# Tuning an antibody Fv against a DUF2283 protein

The target is a DUF2283 domain-containing protein from Actinomycetota: MTLTLGGITFDRVVYDADGDVLYLHVGDPSTAVEFEGVPEGHHVRYAVDGSLVGITLLSPKWLLEHDGEIVLTLPERTIRATDLRPVLAAV

The starting Fv, numbered sequentially along each chain (H: heavy, L: light; target residues take no prefix): VH: QVQLQQPGADLVRPGVSVKLSCKASGYTSTRDYYNWVKQRPGQGLEWIGMIYPSNGQSRLSQKFKDKATLTVDKSSSTAYMQLSSPTSEDSAVYYCARGDFGKREGEYWGQGTLVTVSA VL: DIVLTQSPASLTVSLGQRATISCRASKSLEVEGVNFLEWYQQKPGQPPKLLIYRASTLASGIPARFSGSGSRTDFTLTINPVEADDVATYYCQQSFNLPYTFGGGTKLEIK

The two are predicted to dock like this:
């Protein structure tokens, strides 16, 4: 399963339903070398070349139900998601 | 070589807003951010807020939401923090720190500005 | 807000001995094996200096006698052996969530 957010296609998509955490990666997760939290509480991962290769969404199901969207504010872009049901419904 | 320049001291009258500057030189990242940190004499460190110079987005701790305003001037590579309605409790050293988002060891700190609020 | 509790508040050691400083977080700082906890050194009249980031990664230019360990809620800064230049106050800081918060500090002295 793939998921495209913020113009990036993630080919590794894992949802932990017990914790309500969505893990997104581009290719091999071990390529991530830099890690940062965004203001909204989610986390992002970058490869050595500066490309965004991972996103960890905290409470995505709760946020979509409560707020109707998920926002990640980064220096270079703002990522918004309003519908993740294909990924979250696999639970 | 990245450097952050802050004025060494600023003497401020109560109630008269003051704008603290933090000028960056040698920095070329498009993924950078500033943090502002307060330290009262003999006290610990307290995070005030952050700002992305790329888009002007800022976040403040709740304690400072009515006290501080963060801005940037990209053309001069200068971050600013304005303190509104200063009181004696605002007397402190104010540090700016600038880093590459995601690159923790690239963090640089200014020398701090000692703000003294007196009658 | 995430509360960081440092202990001890002050520590006196002899040159050449080991110093151990503890930082405990009010919630886990871990995401996918990465712990968002930093250690800073601050000498009087100077800004904080980054020693350790992501709990255990030594910052560039920092001597290997500094090390960080721990995960989730319990973290330790170790200085071994302690040298005269290490007289300072040490702070932990979490970079997990805004607002970022600091521990109360640990003052290291040499006897």
């Amino acid at each position: 399963m793939t998921l495209t957010l913020g113009g990036i296609t993630f080919d590794r998509v894992v949802y932990d339903a017990d914790g309500d955490v969505l893990y997104l990666h581009v290719g091999d997760p071990s390529t991530a070398v830099e890690f940062e939290g965004v203001p909204e509480g989610h986390h992002v991962r970058y490869a050595v070349d500066g490309s965004l290769v991972g996103i960890t969404l905290l409470s995505p199901k709760w946020l979509l139900e409560h707020d109707g969207e998920i926002v990640l504010t980064l220096p270079e872009r703002t990522i918004r998601a309003t519908d993740l049901r294909p990924v979250l419904a696999a639970v | 070589q990245v450097q952050l320049q802050q004025p060494g001291a600023d003497l401020v009258r109560p109630g008269v807003s003051v704008k603290l500057s933090c000028k960056a030189s040698g920095y070329t990242s498009t993924r950078d951010y500033y943090n502002w940190v307060k330290q009262r004499p003999g006290q610990g460190l307290e995070w005030i807020g952050m700002i992305y110079p790329s888009n002007g987005q800022s976040r403040l701790s709740q304690k400072f939401k009515d006290k501080a305003t963060l801005t940037v001037d990209k053309s001069s590579s200068t971050a600013y923090m304005q303190l509104s309605s200063p009181t004696s409790e605002d007397s402190a050293v104010y540090y700016c720190a600038r880093g590459d988002f995601g690159k923790r060891e690239g963090e640089y700190w200014g020398q701090g500005t000692l703000v003294t609020v007196s009658a | 807000d995430i509360v960081l509790t440092q202990s001890p508040a002050s520590l006196t050691v002899s040159l050449g001995q080991r110093a151990t400083i503890s930082c405990r977080a009010s919630k886990s700082l871990e995401v996918e094996g990465v712990n968002f906890l930093e250690w800073y050194q601050q000498k009087p009249g100077q800004p904080p200096k980054l020693l350790i980031y992501r709990a255990s990664t030594l910052a560039s230019g920092i001597p290997a006698r500094f090390s960080g360990s721990g995960s989730r809620t319990d973290f330790t800064l170790t200085i071994n052996p302690v040298e005269a230049d290490d007289v300072a106050t040490y702070y932990c800081q979490q970079s997990f969530n805004l607002p970022y918060t600091f521990g109360g500090g640990t003052k290291l002295e040499i006897k």

All structures and binding changes described here come from computation, not laboratory measurement.

## Polar contacts and the central aromatic patch

Trial 1, H:N55D + L:E32R, is predicted to destabilize the complex severely. In the starting design, H:Asn55 hydrogen-bonds to the backbone of Leu74, while L:Glu32 forms a salt bridge with Arg45, hydrogen-bonds to His25 and Thr56, and lies against Tyr23. The variant cannot be placed reliably. An arginine facing Arg45 would plausibly be repelled, but either mutation could be responsible.

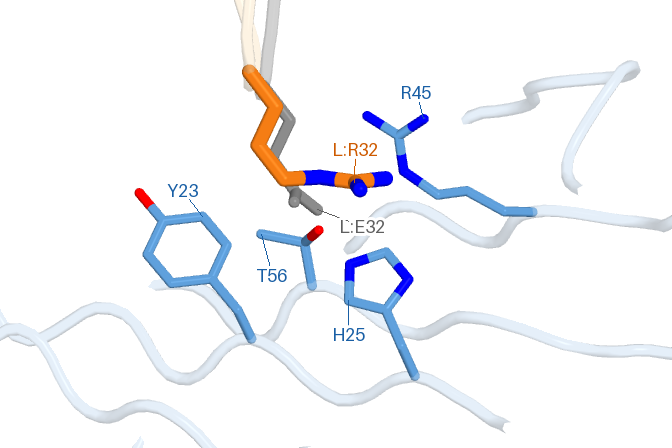
L:E32R overlaid on the earlier pose, with the old side chain gray, the new one orange, and target residues Tyr23, His25, Arg45 and Thr56 blue. These views use one predicted model apiece and draw its polar contacts as dashes; the text counts only contacts that most of the models share.

Trial 2 makes H:F101L in CDR-H3, and the predicted destabilization is large. H:Phe101 nestles among Glu36, Val44, Tyr46, Leu74 and Pro75, a mostly hydrophobic patch. With leucine, no dependable binding mode emerges. Leucine is also hydrophobic, so the ring's size and flat shape probably matter.

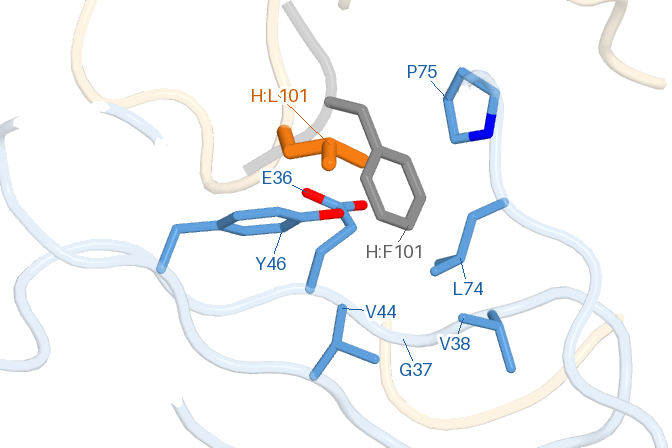
H:F101L overlaid on the earlier pose, among Glu36, Val44, Tyr46, Leu74 and Pro75.

## Around Phe35, Pro39 and His43

In trial 3, L:R54K is predicted to destabilize the complex greatly. The CDR-L2 arginine rests against Phe35. Lysine keeps that contact and adds a hydrogen bond to the Phe35 backbone, but the backbones of L:Val31 and L:Glu32 lose their bonds to Arg45. A local gain can evidently come with losses in another loop.

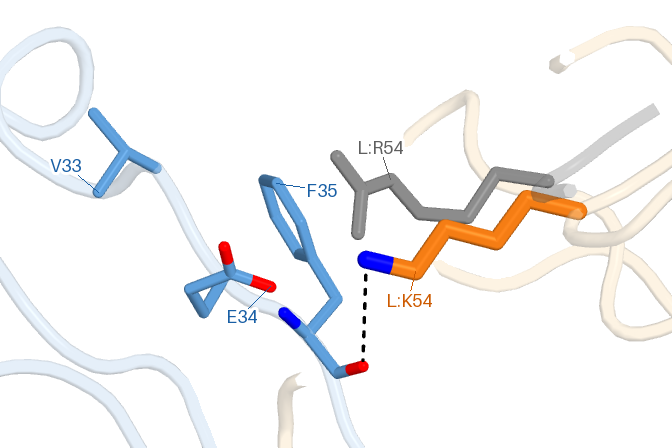
L:R54K beside Val33, Glu34 and Phe35.

Trial 4 combines H:Y52T + H:G102Y and gives a far less stable predicted complex. H:Tyr52 covers Pro39, Thr73, Leu74 and Pro75 and hydrogen-bonds to the Thr73 backbone, while the H:Gly102 backbone bonds to Glu36. The variant's placement is uncertain. Threonine may be too short to replace the ring, or the new tyrosine may crowd CDR-H3.

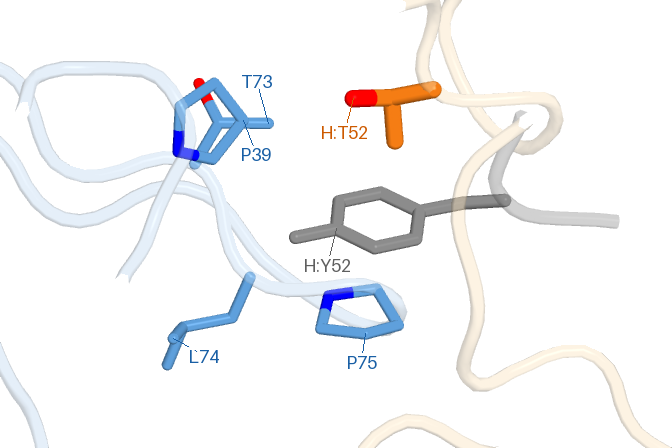
H:Y52T beside Pro39, Thr73, Leu74 and Pro75.

With H:K103L + L:F96W, trial 5 is expected to destabilize the complex sharply. In the current lead, H:Lys103 lies along Glu34, and L:Phe96 meets His43 through both packing and a backbone hydrogen bond. The new contacts cannot be assigned with confidence. Losing a positive charge near glutamate and enlarging the ring are both possible costs.

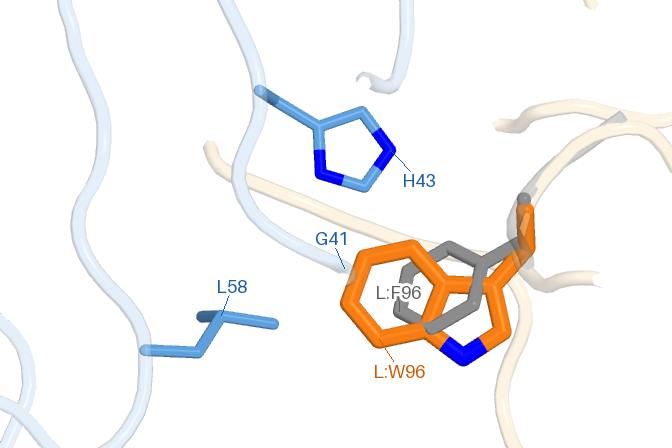
L:F96W overlaid on the earlier pose, near Gly41, His43 and Leu58.

## CDR-H3 and the light-chain loops

Trial 6, H:F101Y, is predicted to destabilize the complex heavily. Tyrosine adds only a hydroxyl, yet no trustworthy pose results. The patch around Val44 and Leu74 may lack the room or a hydrogen-bonding partner for it. Together with the leucine result, this suggests a close fit to phenylalanine.

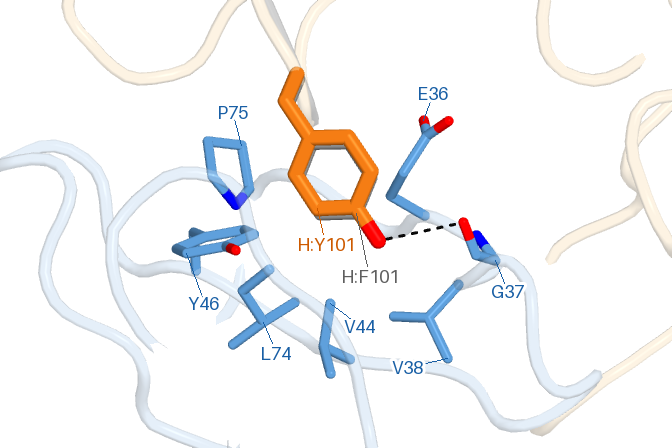
H:F101Y among Glu36, Val44, Tyr46, Leu74 and Pro75.

For trial 7, H:E105D + L:E32L, the computed loss of stability is large. Neither acid at H:105 holds a lasting target contact. L:Leu32 keeps only the packing against Tyr23, giving up glutamate's salt bridge and hydrogen bonds. The backbone bonds from L:Val31 to Arg45 and from L:Phe96 to His43 also disappear. The lost polar network is the likelier cause, although the pairing prevents a firm assignment.

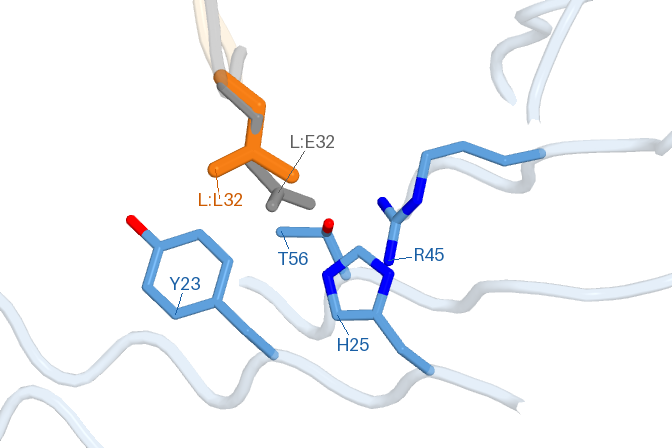
L:E32L beside Tyr23, His25, Arg45 and Thr56.

Trial 8 introduces H:G102H + L:F96Y and is predicted to destabilize the complex markedly. H:His102 contacts Gly50 but lacks glycine's backbone bond to Glu36. L:Tyr96 preserves both His43 interactions and also reaches Leu58. Elsewhere, H:Met50 meets Pro39, and L:Glu32 loses its backbone bond to Arg45. The extra packing does not rescue the design, perhaps because CDR-H3 needs glycine's small size or flexibility.

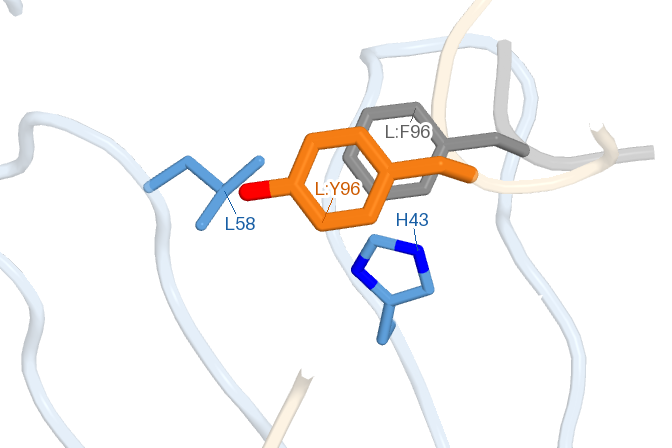
L:F96Y beside His43 and Leu58.

## The CDR-H1 and CDR-L1 contacts

Trial 9, H:R31Q + H:S54D, greatly destabilizes the modelled complex. H:Arg31 lies against Tyr46 and Pro75, hydrogen-bonds to the Gly50 backbone and forms a salt bridge with Glu76. H:Ser54 bonds to the Pro75 backbone. The variant has no convincing placement. Removing a positive charge and adding a negative one near Glu76 would plausibly be unfavorable.

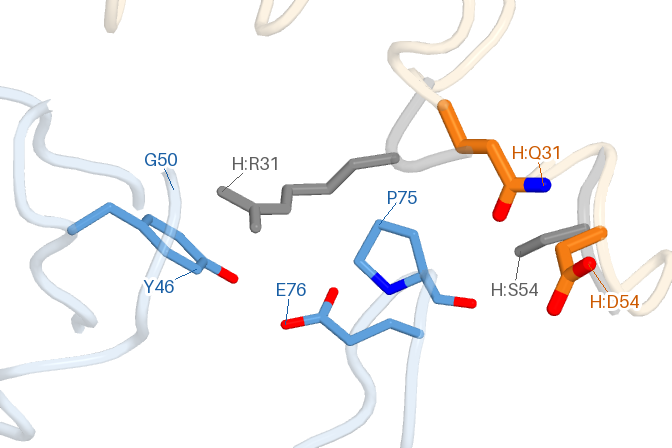
H:R31Q + H:S54D overlaid on the earlier pose, near Tyr46, Gly50, Pro75 and Glu76.

In trial 10, L:V31I + L:F36L is predicted to destabilize the complex substantially. L:Ile31 still contacts His43 and Thr56 but loses its backbone bond to Arg45, as does L:Glu32. Where L:Phe36 sits against Phe35, Glu36 and His43, leucine only grazes Phe35 and His43. Both mutations preserve hydrophobicity, which points to shape as the problem.

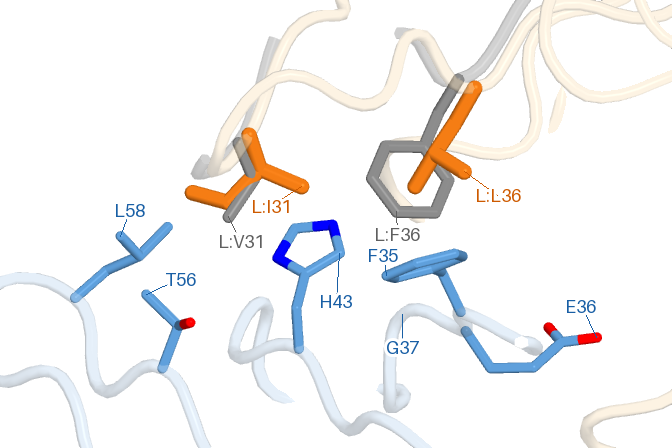
L:V31I + L:F36L beside Phe35, Glu36, His43 and Thr56.

Trial 11 makes H:R31K alone, with a steep drop in predicted stability. Lysine merely brushes Tyr46, Gly50 and Pro75, making neither the Glu76 salt bridge nor the Gly50 hydrogen bond. H:Arg59 also loses its bond to Thr73. Charge alone seems insufficient: arginine's longer reach and branched guanidinium group let it serve several partners at once.

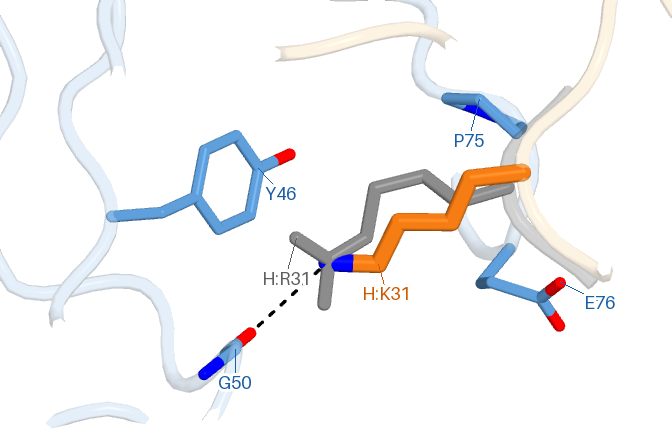
H:R31K beside Tyr46, Gly50, Pro75 and Glu76.

## Charges near Glu36 and Arg45

Trial 12, H:G99R, is predicted to stabilize the complex, and the variant becomes the current lead. The CDR-H3 glycine has no persistent target contact, whereas arginine just reaches Glu36. A positive charge near this acid may help, although so light a contact does not fully explain the gain.

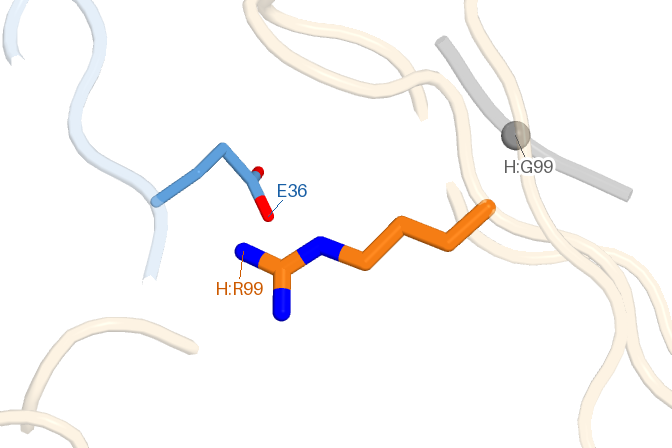
H:G99R beside Glu36.

Trial 13 adds L:E32Q, which is predicted to destabilize the complex and is not kept. Glutamine retains the packing against Tyr23 and Arg45 and the Thr56 hydrogen bond. It even makes a backbone bond to Arg45 that the current lead lacks. However, the salt bridge and the His25 bond are lost. Since the two side chains are nearly the same size, the negative charge probably matters.

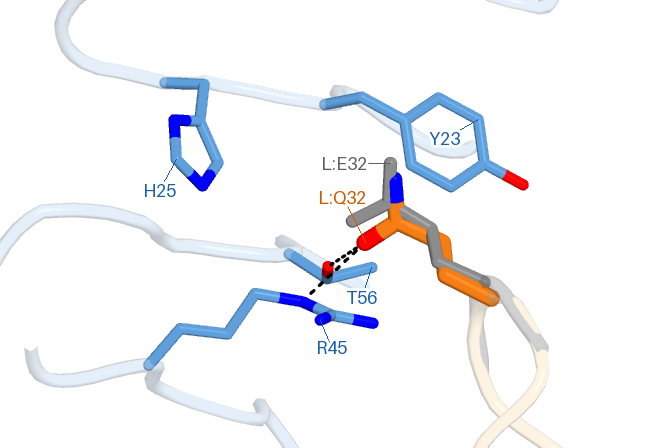
L:E32Q beside Tyr23, His25, Arg45 and Thr56.

In trial 14, H:D100V + L:F96Y is predicted to stabilize the complex, and both mutations join H:G99R in the current lead. Valine, like aspartate, only skims Glu36, and L:Tyr96 keeps the same His43 interactions, so these contacts leave the gain unexplained. Removing a negative charge near Glu36 might relieve repulsion, but neither mutation is tested alone. L:F96Y also appears in trial 8, making H:G102H the likelier source of that loss.

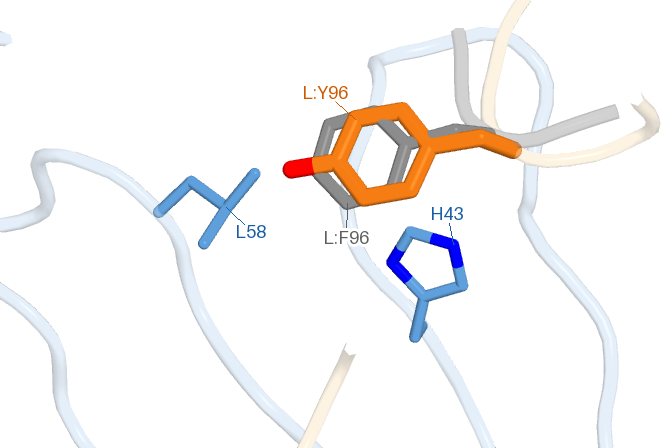
L:F96Y with His43 and Leu58.

## The heavy chain around Pro75

Trial 15, H:R31H + H:Y52A, is predicted to destabilize the complex severely and is discarded. The extensive contacts of arginine and tyrosine dwindle to glancing ones, H:His31 with Pro75 and Glu76, and H:Ala52 with Thr73 and Leu74. The Fv shifts, and H:Tyr33 picks up Pro39, Pro75 and the Thr73 backbone bond. Meanwhile, H:Asn55 loses its bond to Leu74, and H:Arg59 loses its links to Glu40 and Thr73. The substitute ring apparently cannot make up for these losses.

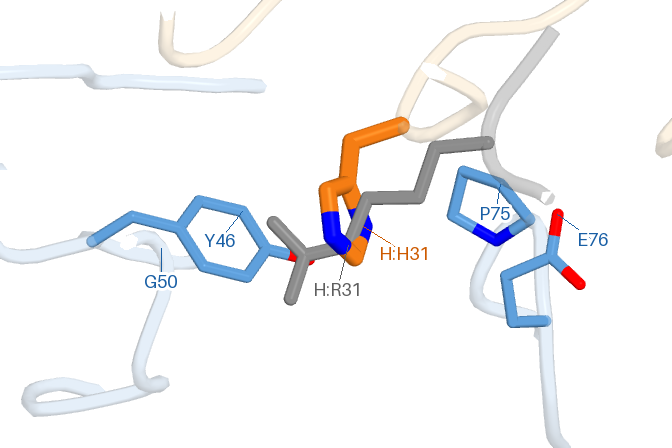
H:R31H beside Tyr46, Gly50, Pro75 and Glu76.

## The interface as a whole

The best design carries H:G99R + H:D100V + L:F96Y: VH: QVQLQQPGADLVRPGVSVKLSCKASGYTSTRDYYNWVKQRPGQGLEWIGMIYPSNGQSRLSQKFKDKATLTVDKSSSTAYMQLSSPTSEDSAVYYCARRVFGKREGEYWGQGTLVTVSA VL: DIVLTQSPASLTVSLGQRATISCRASKSLEVEGVNFLEWYQQKPGQPPKLLIYRASTLASGIPARFSGSGSRTDFTLTINPVEADDVATYYCQQSYNLPYTFGGGTKLEIK

Its complex is predicted to be far more stable than the starting one. In its confidently modelled interface, H:Arg99 forms a salt bridge with Glu36, and L:Arg54 forms another with Glu34.

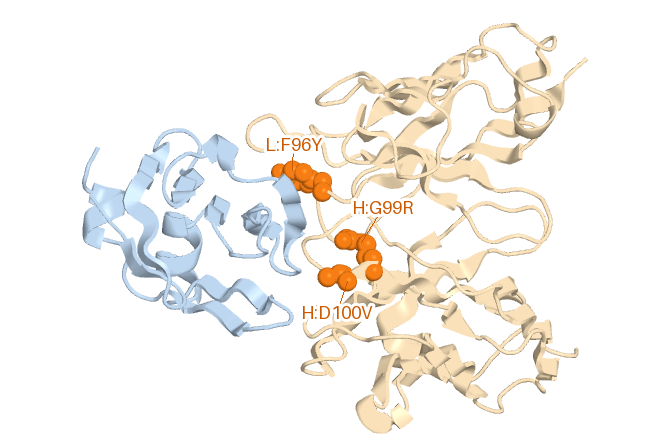
The whole final complex, with the target pale blue, the binder pale orange, and side chains that differ from the start as orange spheres.

The predictions favor an aromatic core: phenylalanine at H:101 and, on the evidence of paired mutations, tyrosine at H:52, phenylalanine at L:36, and tyrosine or phenylalanine at L:96. Around it they favor complementary charges, with H:Arg31 facing Glu76, L:Glu32 facing Arg45, H:Arg99 facing Glu36 and L:Arg54 facing Glu34. A neutral residue at H:100 may help, and the backbone bonds of H:Gly102 and L:Val31 appear worth preserving.

They disfavor removing the acid at L:32 and, less certainly, adding bulk at H:102. They also warn against treating similar side chains as interchangeable: lysine at H:31 or L:54, and leucine or tyrosine at H:101, each carry a large predicted cost.